# Nanobody mutations against a Sphingomonas PEP-CTERM protein

The target was a PEP-CTERM protein-sorting domain-containing protein from Sphingomonas. Its binding site was a mostly helical surface with adjoining loops.

Target sequence: MRKFALAAAAAFAAVTLPGAASASVTITSYVGDPGFLTGTLHYTTANKTQDVGIGRFHLTGTEQPGNTAVDYFTYCADILNNIHTGSFDLISGSAFITDAAKRGQIITLLSNTNPLLAAATGATAKNISAATQMAIWEVLYETSGTYSLSGGNLFITGGNSAAARTLADTYLANLSGLWTNDGSQQLSVLYAKKNQSQIFLSAVPEPATWAMMIGGFGLVGGAMRRSRRKAAMPVLA

Starting nanobody (VHH): DVQLVESGGGLVQPGGSLRLSCAASESILRNDILAWYRQGPGEQRELVAVIIGEKLPLYADSVKGRFTISRDNAKNMVYLLMSNLRPEDTAVYYCNRGGKSPWGQGTQVTVSS

This is the structural model for those sequences.
Amino acid sequence: MRKFALAAAAAFAAVTLPGAASASVTITSYVGDPGFLTGTLHYTTANKTQDVGIGRFHLTGTEQPGNTAVDYFTYCADILNNIHTGSFDLISGSAFITDAAKRGQIITLLSNTNPLLAAATGATAKNISAATQMAIWEVLYETSGTYSLSGGNLFITGGNSAAARTLADTYLANLSGLWTNDGSQQLSVLYAKKNQSQIFLSAVPEPATWAMMIGGFGLVGGAMRRSRRKAAMPVLA
Amino acid sequence: DVQLVESGGGLVQPGGSLRLSCAASESILRNDILAWYRQGPGEQRELVAVIIGEKLPLYADSVKGRFTISRDNAKNMVYLLMSNLRPEDTAVYYCNRGGKSPWGQGTQVTVSS
């Protein structure tokens, strides 16, 4: 097992380059998992208004080289492109989010919300998932100096869950000092220029762990077996 | 830096009630997200109730209407009032901040006739 992990790490050793594309991933299926809430996203900087699904994705596909089956639990990091099946580059969070403070806030957000979501089911899971997605968008796109889901240059109207909005407000408030992270995690990004880039946490590698990461090993359970959601609804997230 | 200690479990008949308590250190309870979880034999740990900020509770569907989460900021306490208990509520119950390690020892609730 460790010999296999070391061999995979050796194949991935060229990817010790921060910010370089280290693998390509073809996504063949995407669905909301645990499912989406809905809302209307407003991004005034680009004069964009769009009804969207809001929440976490489950992506499946294959990684190259090796044609290895992979799956990821991710969030939308690109409000200007709808998601489609197709090719992505797996890149570092620092290559995608150059603002270190914003990058740190998203790492902190996901390190606190991922464990909560992993244990949740039903409507509560949808609220946590949607709240996390809204908070990511606010951190990435708000430029007014104050995070708010009801104001600034990025805001969200509509949707049918006051609970998700209250939770997102709490997340955003906690990023300003109450939440921390321990440095054990970093961001990874499925990047594509003409597709919706997707973001997720990954462990900061130890030498033995590099081989497992090269395999695109999504350890975020296959236990949630949900129907695939087709791209019938434009998912901005 | 924050420690959460569970208590109040026990043996109860179906239809009965229990109140679980979670004692917290002095440094939390404003914007923290505090939750009760449970784990039955051979099962994964599941989120039962969460209180968001000071006043917005969320519940698992299986316990909604029967369980109530609350907090008392003056006492640094979180509570889970469980009513109309069923055998399937039998589990070790844990209090935690957002599902992060380490976990406490929990408090056993057994619903049996």

All structures and effects described here are computed predictions, and none was tested experimentally. Numbering is sequential along each chain, without an antibody scheme. Of the residues named, those up to 100 are the binder's and the higher ones are the target's.

Initially, binder I33 rested against target T170, Y171 and W179, while framework Y37 and L47 covered the area around A119. CDR2 reached T124, L167 and T170, and K100 in CDR3 met N112 and P115. Each mutant was built on and compared with the best design so far, called the working design.

## L29S

L29, in CDR1, had no persistent target contact. L29S left the nanobody a stronger predicted binder and was carried forward. S29 made no steady contact either, although I52 shifted from target T170 to T166 and L58 gained A163. Any benefit was probably indirect.

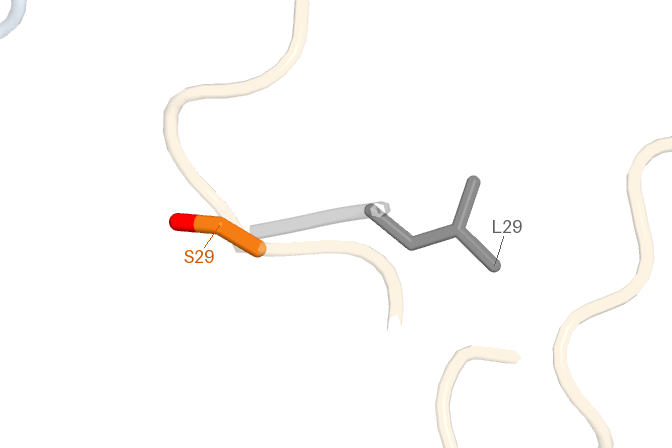
L29S, with the old side chain gray and the new one orange; target residues, otherwise blue, are too distant to appear. In every panel, a dashed line is a polar contact in that particular model; a bond that most other predictions lack is treated as absent in the text.

## I52T/G99V

I52 in CDR2 lay against target T166 and L167, and G99 in CDR3 grazed P115. Together, the mutations strengthened predicted binding, and both entered the working design. T52 met T170, and V99 contacted N112 and P115, while K100 lost P115. This mutant alone could not apportion the credit.

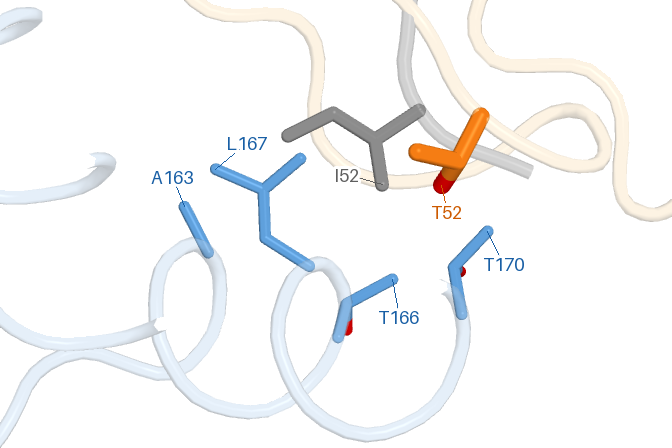
I52T beside target A163, T166, L167 and T170.

## T52I

This reversion replaced the threonine touching target T170. Grafting it onto the working design greatly loosened the modelled grip. I52 returned to T166 and L167, I33 gained L167, and L58 lost N127. The smaller, more polar threonine may have seated CDR2 better against the helix.

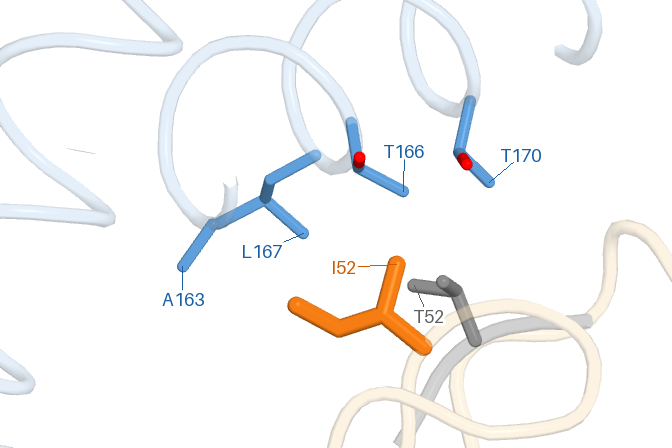
T52I beside target A163, T166, L167 and T170.

## L58Q/V99A

L58 in CDR2 contacted target T124, N127 and A163, while V99 touched N112 and P115. The mutant was predicted to be strongly affinity-lowering. It could not be placed reliably on the target. Both mutations reduced hydrophobic surface, which may have undermined packing.

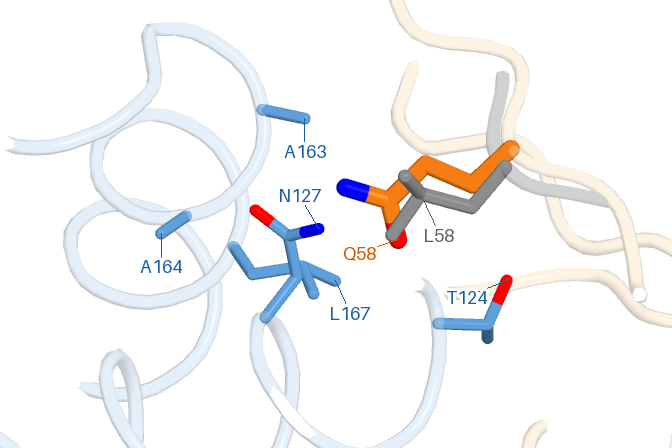
L58Q overlaid on the earlier pose, with target T124, N127, A163 and L167.

## I33L/R97P

I33 in CDR1 sat against target T170, Y171 and W179, and R97 in CDR3 brushed L178. When both mutations went in, predicted affinity fell sharply. L33 lost W179, which P97 only skimmed. D32 gained packing against L178, but the N31 backbone hydrogen bond to N174 and the L58 contact with T124 disappeared. Leucine's different branching or proline's backbone constraint could have been responsible.

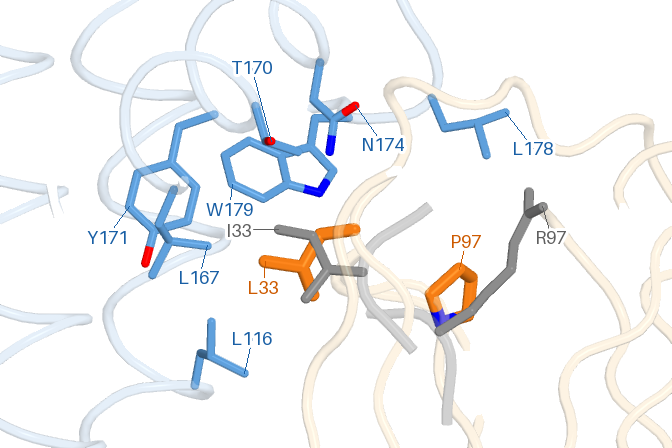
I33L/R97P with target T170, Y171, N174, L178 and W179.

## D32G

D32, in CDR1, made only glancing contact with target L178. D32G left the design a much weaker predicted binder. No dependable pose emerged. So slight a contact did not explain the loss; glycine may have made the loop carrying N31 and I33 too flexible.

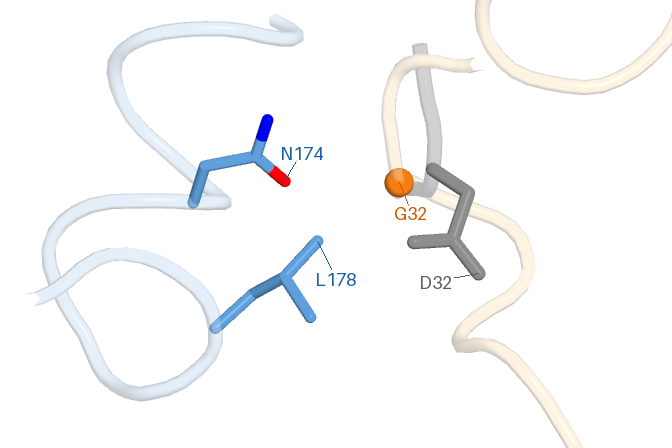
D32G near target N174 and L178.

## I33N/Y59N

I33 covered target T170, Y171 and W179, while Y59 in CDR2 hydrogen-bonded through its backbone to T124. The pair greatly weakened computed binding. The model found no convincing placement. Exchanging hydrophobic bulk for small polar amides could have hurt at either position.

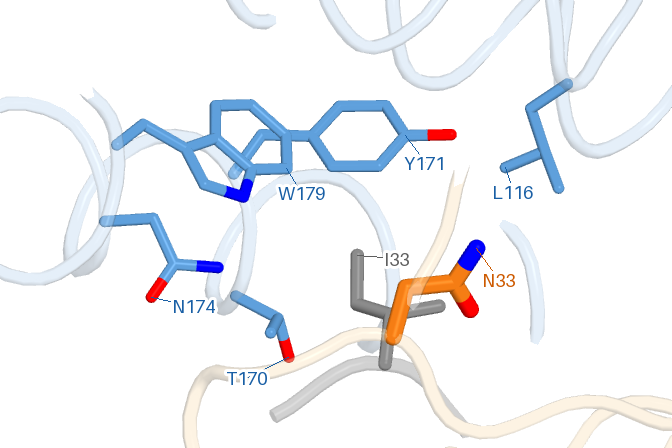
I33N overlaid on the earlier pose, with target L116, T170, Y171 and W179.

## I33N

Here only I33, the partner of target T170, Y171 and W179, changed. Adding I33N to the working design severely loosened its predicted grip. The pose was again uncertain, so this mutation was damaging even without Y59N. The target's aromatic patch probably needed a nonpolar partner.

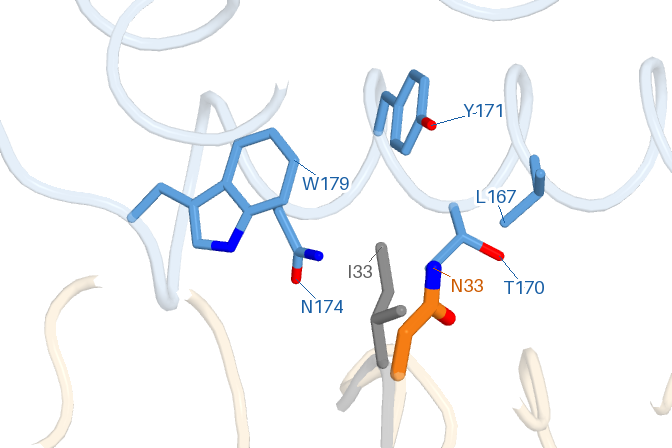
I33N overlaid on the earlier pose, with target L167, T170, Y171 and W179.

## S29D/T52I

In the working design, S29 now touched target L178, and T52 touched T170. The mutant was modelled as strongly affinity-lowering. D29 kept L178 and I52 contacted both L167 and T170, so the contacts offered little explanation. T52I had already been costly alone, leaving the effect of the added charge unresolved.

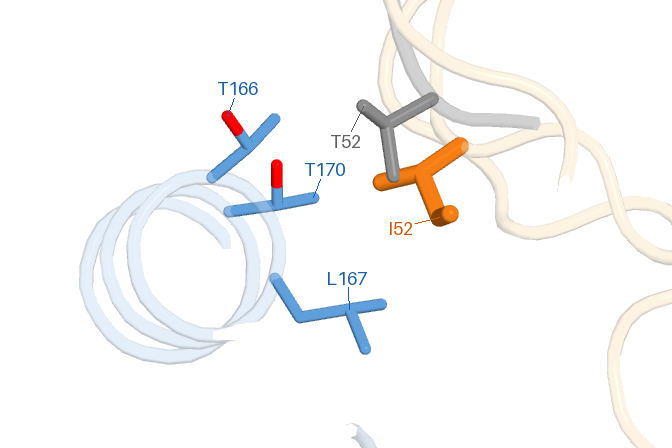
T52I beside target T166, L167 and T170.

## L56Y

L56, in CDR2, leaned on target A162 and A163. With tyrosine in its place, expected affinity dropped steeply. No trustworthy pose remained. The larger aromatic ring may not have fitted where small alanines let the binder approach closely.

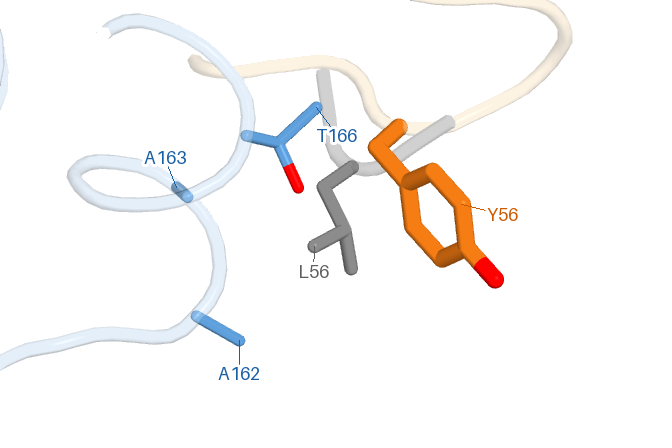
L56Y overlaid on the earlier pose, with target A162, A163 and T166.

## D32S

This mutation replaced the aspartate that grazed target L178. It left the nanobody a weaker predicted binder, though the loss was smaller than with glycine. S32 lightly touched N174 and L178. Serine may have preserved part of a loop-shaping role played by aspartate.

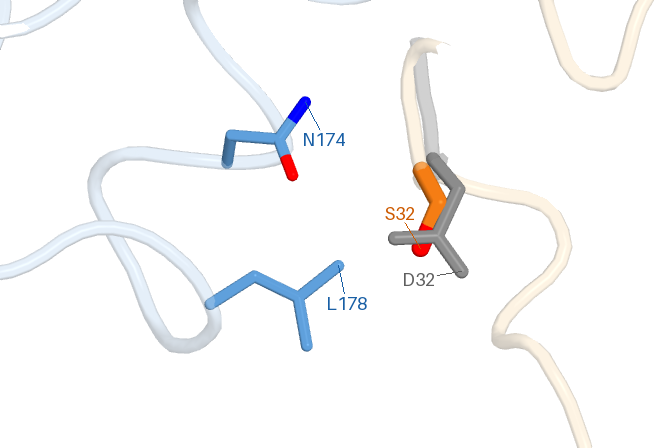
D32S near target N174 and L178.

## L58T/Y59I

L58 lay against target T124, N127 and A163, next to the backbone hydrogen bond from Y59 to T124. The two mutations weakened predicted binding by a wide margin. The binder had no reliable placement. Adjacent beta-branched residues may have disturbed this stretch, or threonine may have lacked leucine's reach.

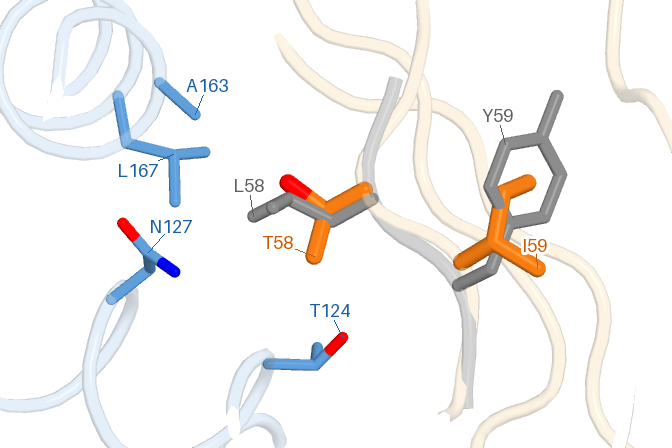
L58T/Y59I overlaid on the earlier pose, with target T124, N127, A163 and L167.

## L58F

This time the leucine contacting target T124, N127 and A163 was changed alone. Grafting L58F onto the working design greatly loosened its computed grip. The model could not settle on a pose. Since phenylalanine is also hydrophobic, the position probably depended on leucine's size and shape.

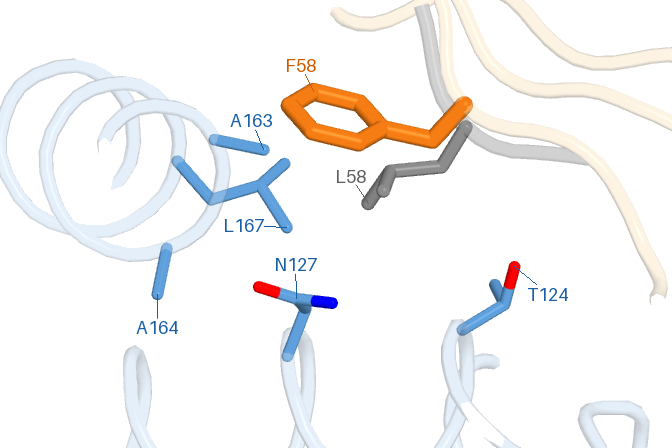
L58F overlaid on the earlier pose, with target T124, N127, A163 and L167.

## P57R/V99G

P57 in CDR2 had no lasting target contact, while V99 rested on N112 and P115. The mutant was predicted to be affinity-enhancing and became the working design. R57 also lacked a steady partner, and G99 only brushed P115 and L116. However, L56 gained L167, and K100 recovered its hydrogen bond to N112 and its packing against P115. Removing proline may have relaxed CDR2, or removing valine may have made room for K100.

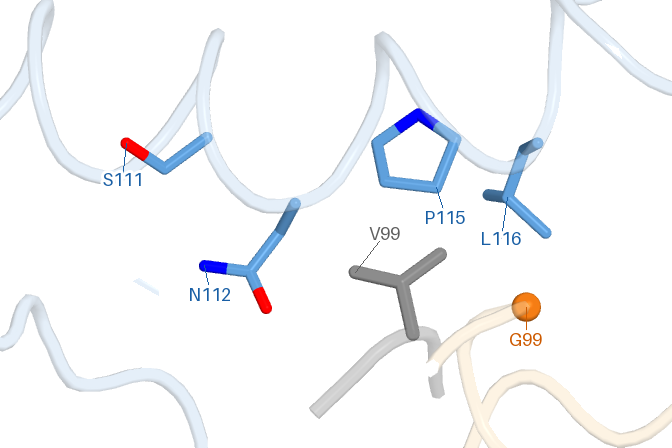
V99G with target S111, N112, P115 and L116.

## L56R/G99V

L56 now contacted target A163 and L167, and G99 skimmed P115 and L116. When both were replaced, predicted affinity fell sharply. No credible pose was found. A long, charged arginine probably suited the nonpolar patch poorly, although valine may have contributed.

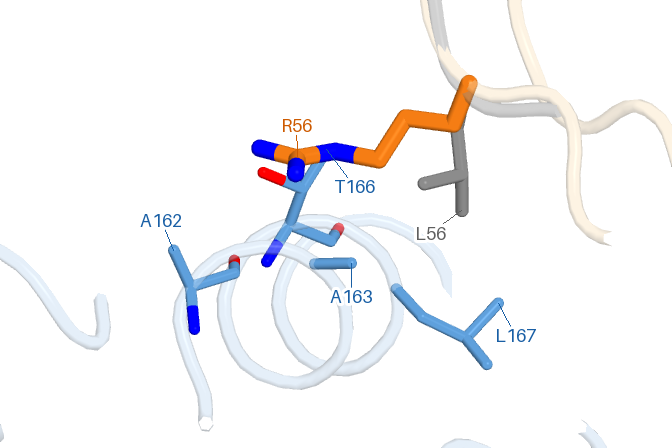
L56R overlaid on the earlier pose, with target A162, A163, T166 and L167.

## R57T/K100N

R57 had no steady partner, while K100 hydrogen-bonded to target N112 and lay against N112 and P115. The pair left the nanobody about as good a predicted binder, and the working design stayed unchanged. T57 made no lasting contact. N100 lost P115 but kept the N112 contacts and added a hydrogen bond to that residue's backbone, possibly an even trade.

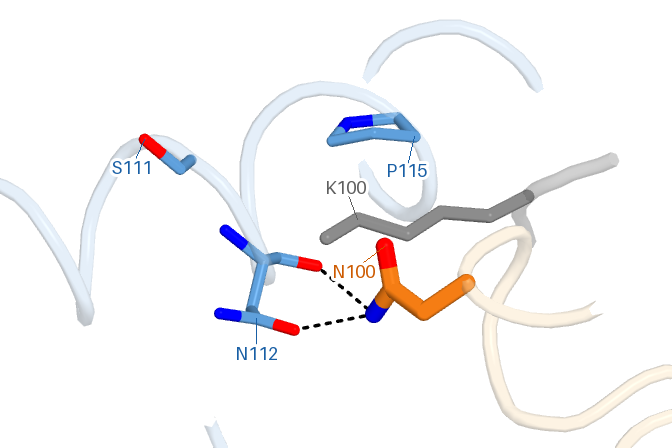
K100N with target S111, N112 and P115.

## D32R/L56I

D32 brushed target L178, and L56 sat against A163 and L167. These mutations greatly weakened modelled binding. The resulting pose was too uncertain to interpret. Charge reversal may have upset CDR1, or isoleucine's branching may have spoiled CDR2 packing, but neither was isolated.

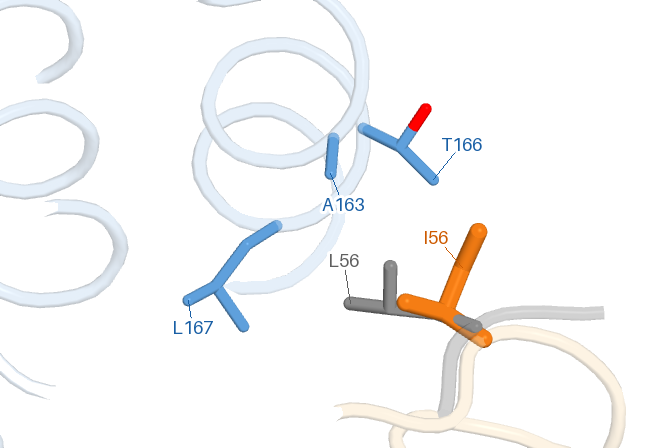
L56I overlaid on the earlier pose, with target A163, T166 and L167.

## L29S/I52T/P57R

The best design overall carried L29S/I52T/P57R, with position 99 back at glycine. It was predicted to bind far better than the starting nanobody, and its interface was modelled with confidence.

Final sequence: DVQLVESGGGLVQPGGSLRLSCAASESISRNDILAWYRQGPGEQRELVAVITGEKLRLYADSVKGRFTISRDNAKNMVYLLMSNLRPEDTAVYYCNRGGKSPWGQGTQVTVSS

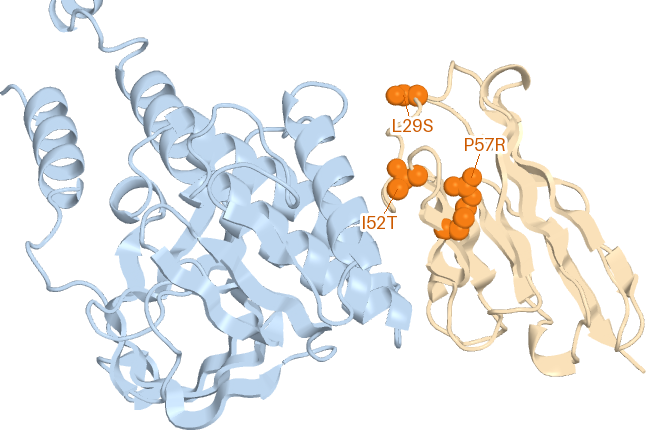
The final complex, with the target pale blue, the binder pale orange and the side chains changed by L29S/I52T/P57R as orange spheres.

## What the predictions favored

The predictions favored medium-sized aliphatic side chains at the core of the interface: binder I33 against target T170, Y171 and W179, L56 against A163 and L167, and L58 against T124 and N127. At position 52, facing T170, threonine was preferred to isoleucine.

Binder backbone hydrogen bonds ran from N31 to N174, L47 to A119 and Y59 to T124. Framework Y37 and L47 supplied packing around A119, though neither was varied. At position 100, lysine or asparagine could provide a hydrogen bond to N112.

Residues with little direct contact also counted. The models preferred serine to leucine at 29, and aspartate to serine or glycine at 32. R57 and G99 were favored as a pair.

The changes to avoid, on these predictions, were aromatic rings at 56 or 58, a polar amide at 33, isoleucine at 52 and the loss of D32. Polar or charged replacements for the two CDR2 leucines also looked unfavorable, but were tried only alongside other mutations.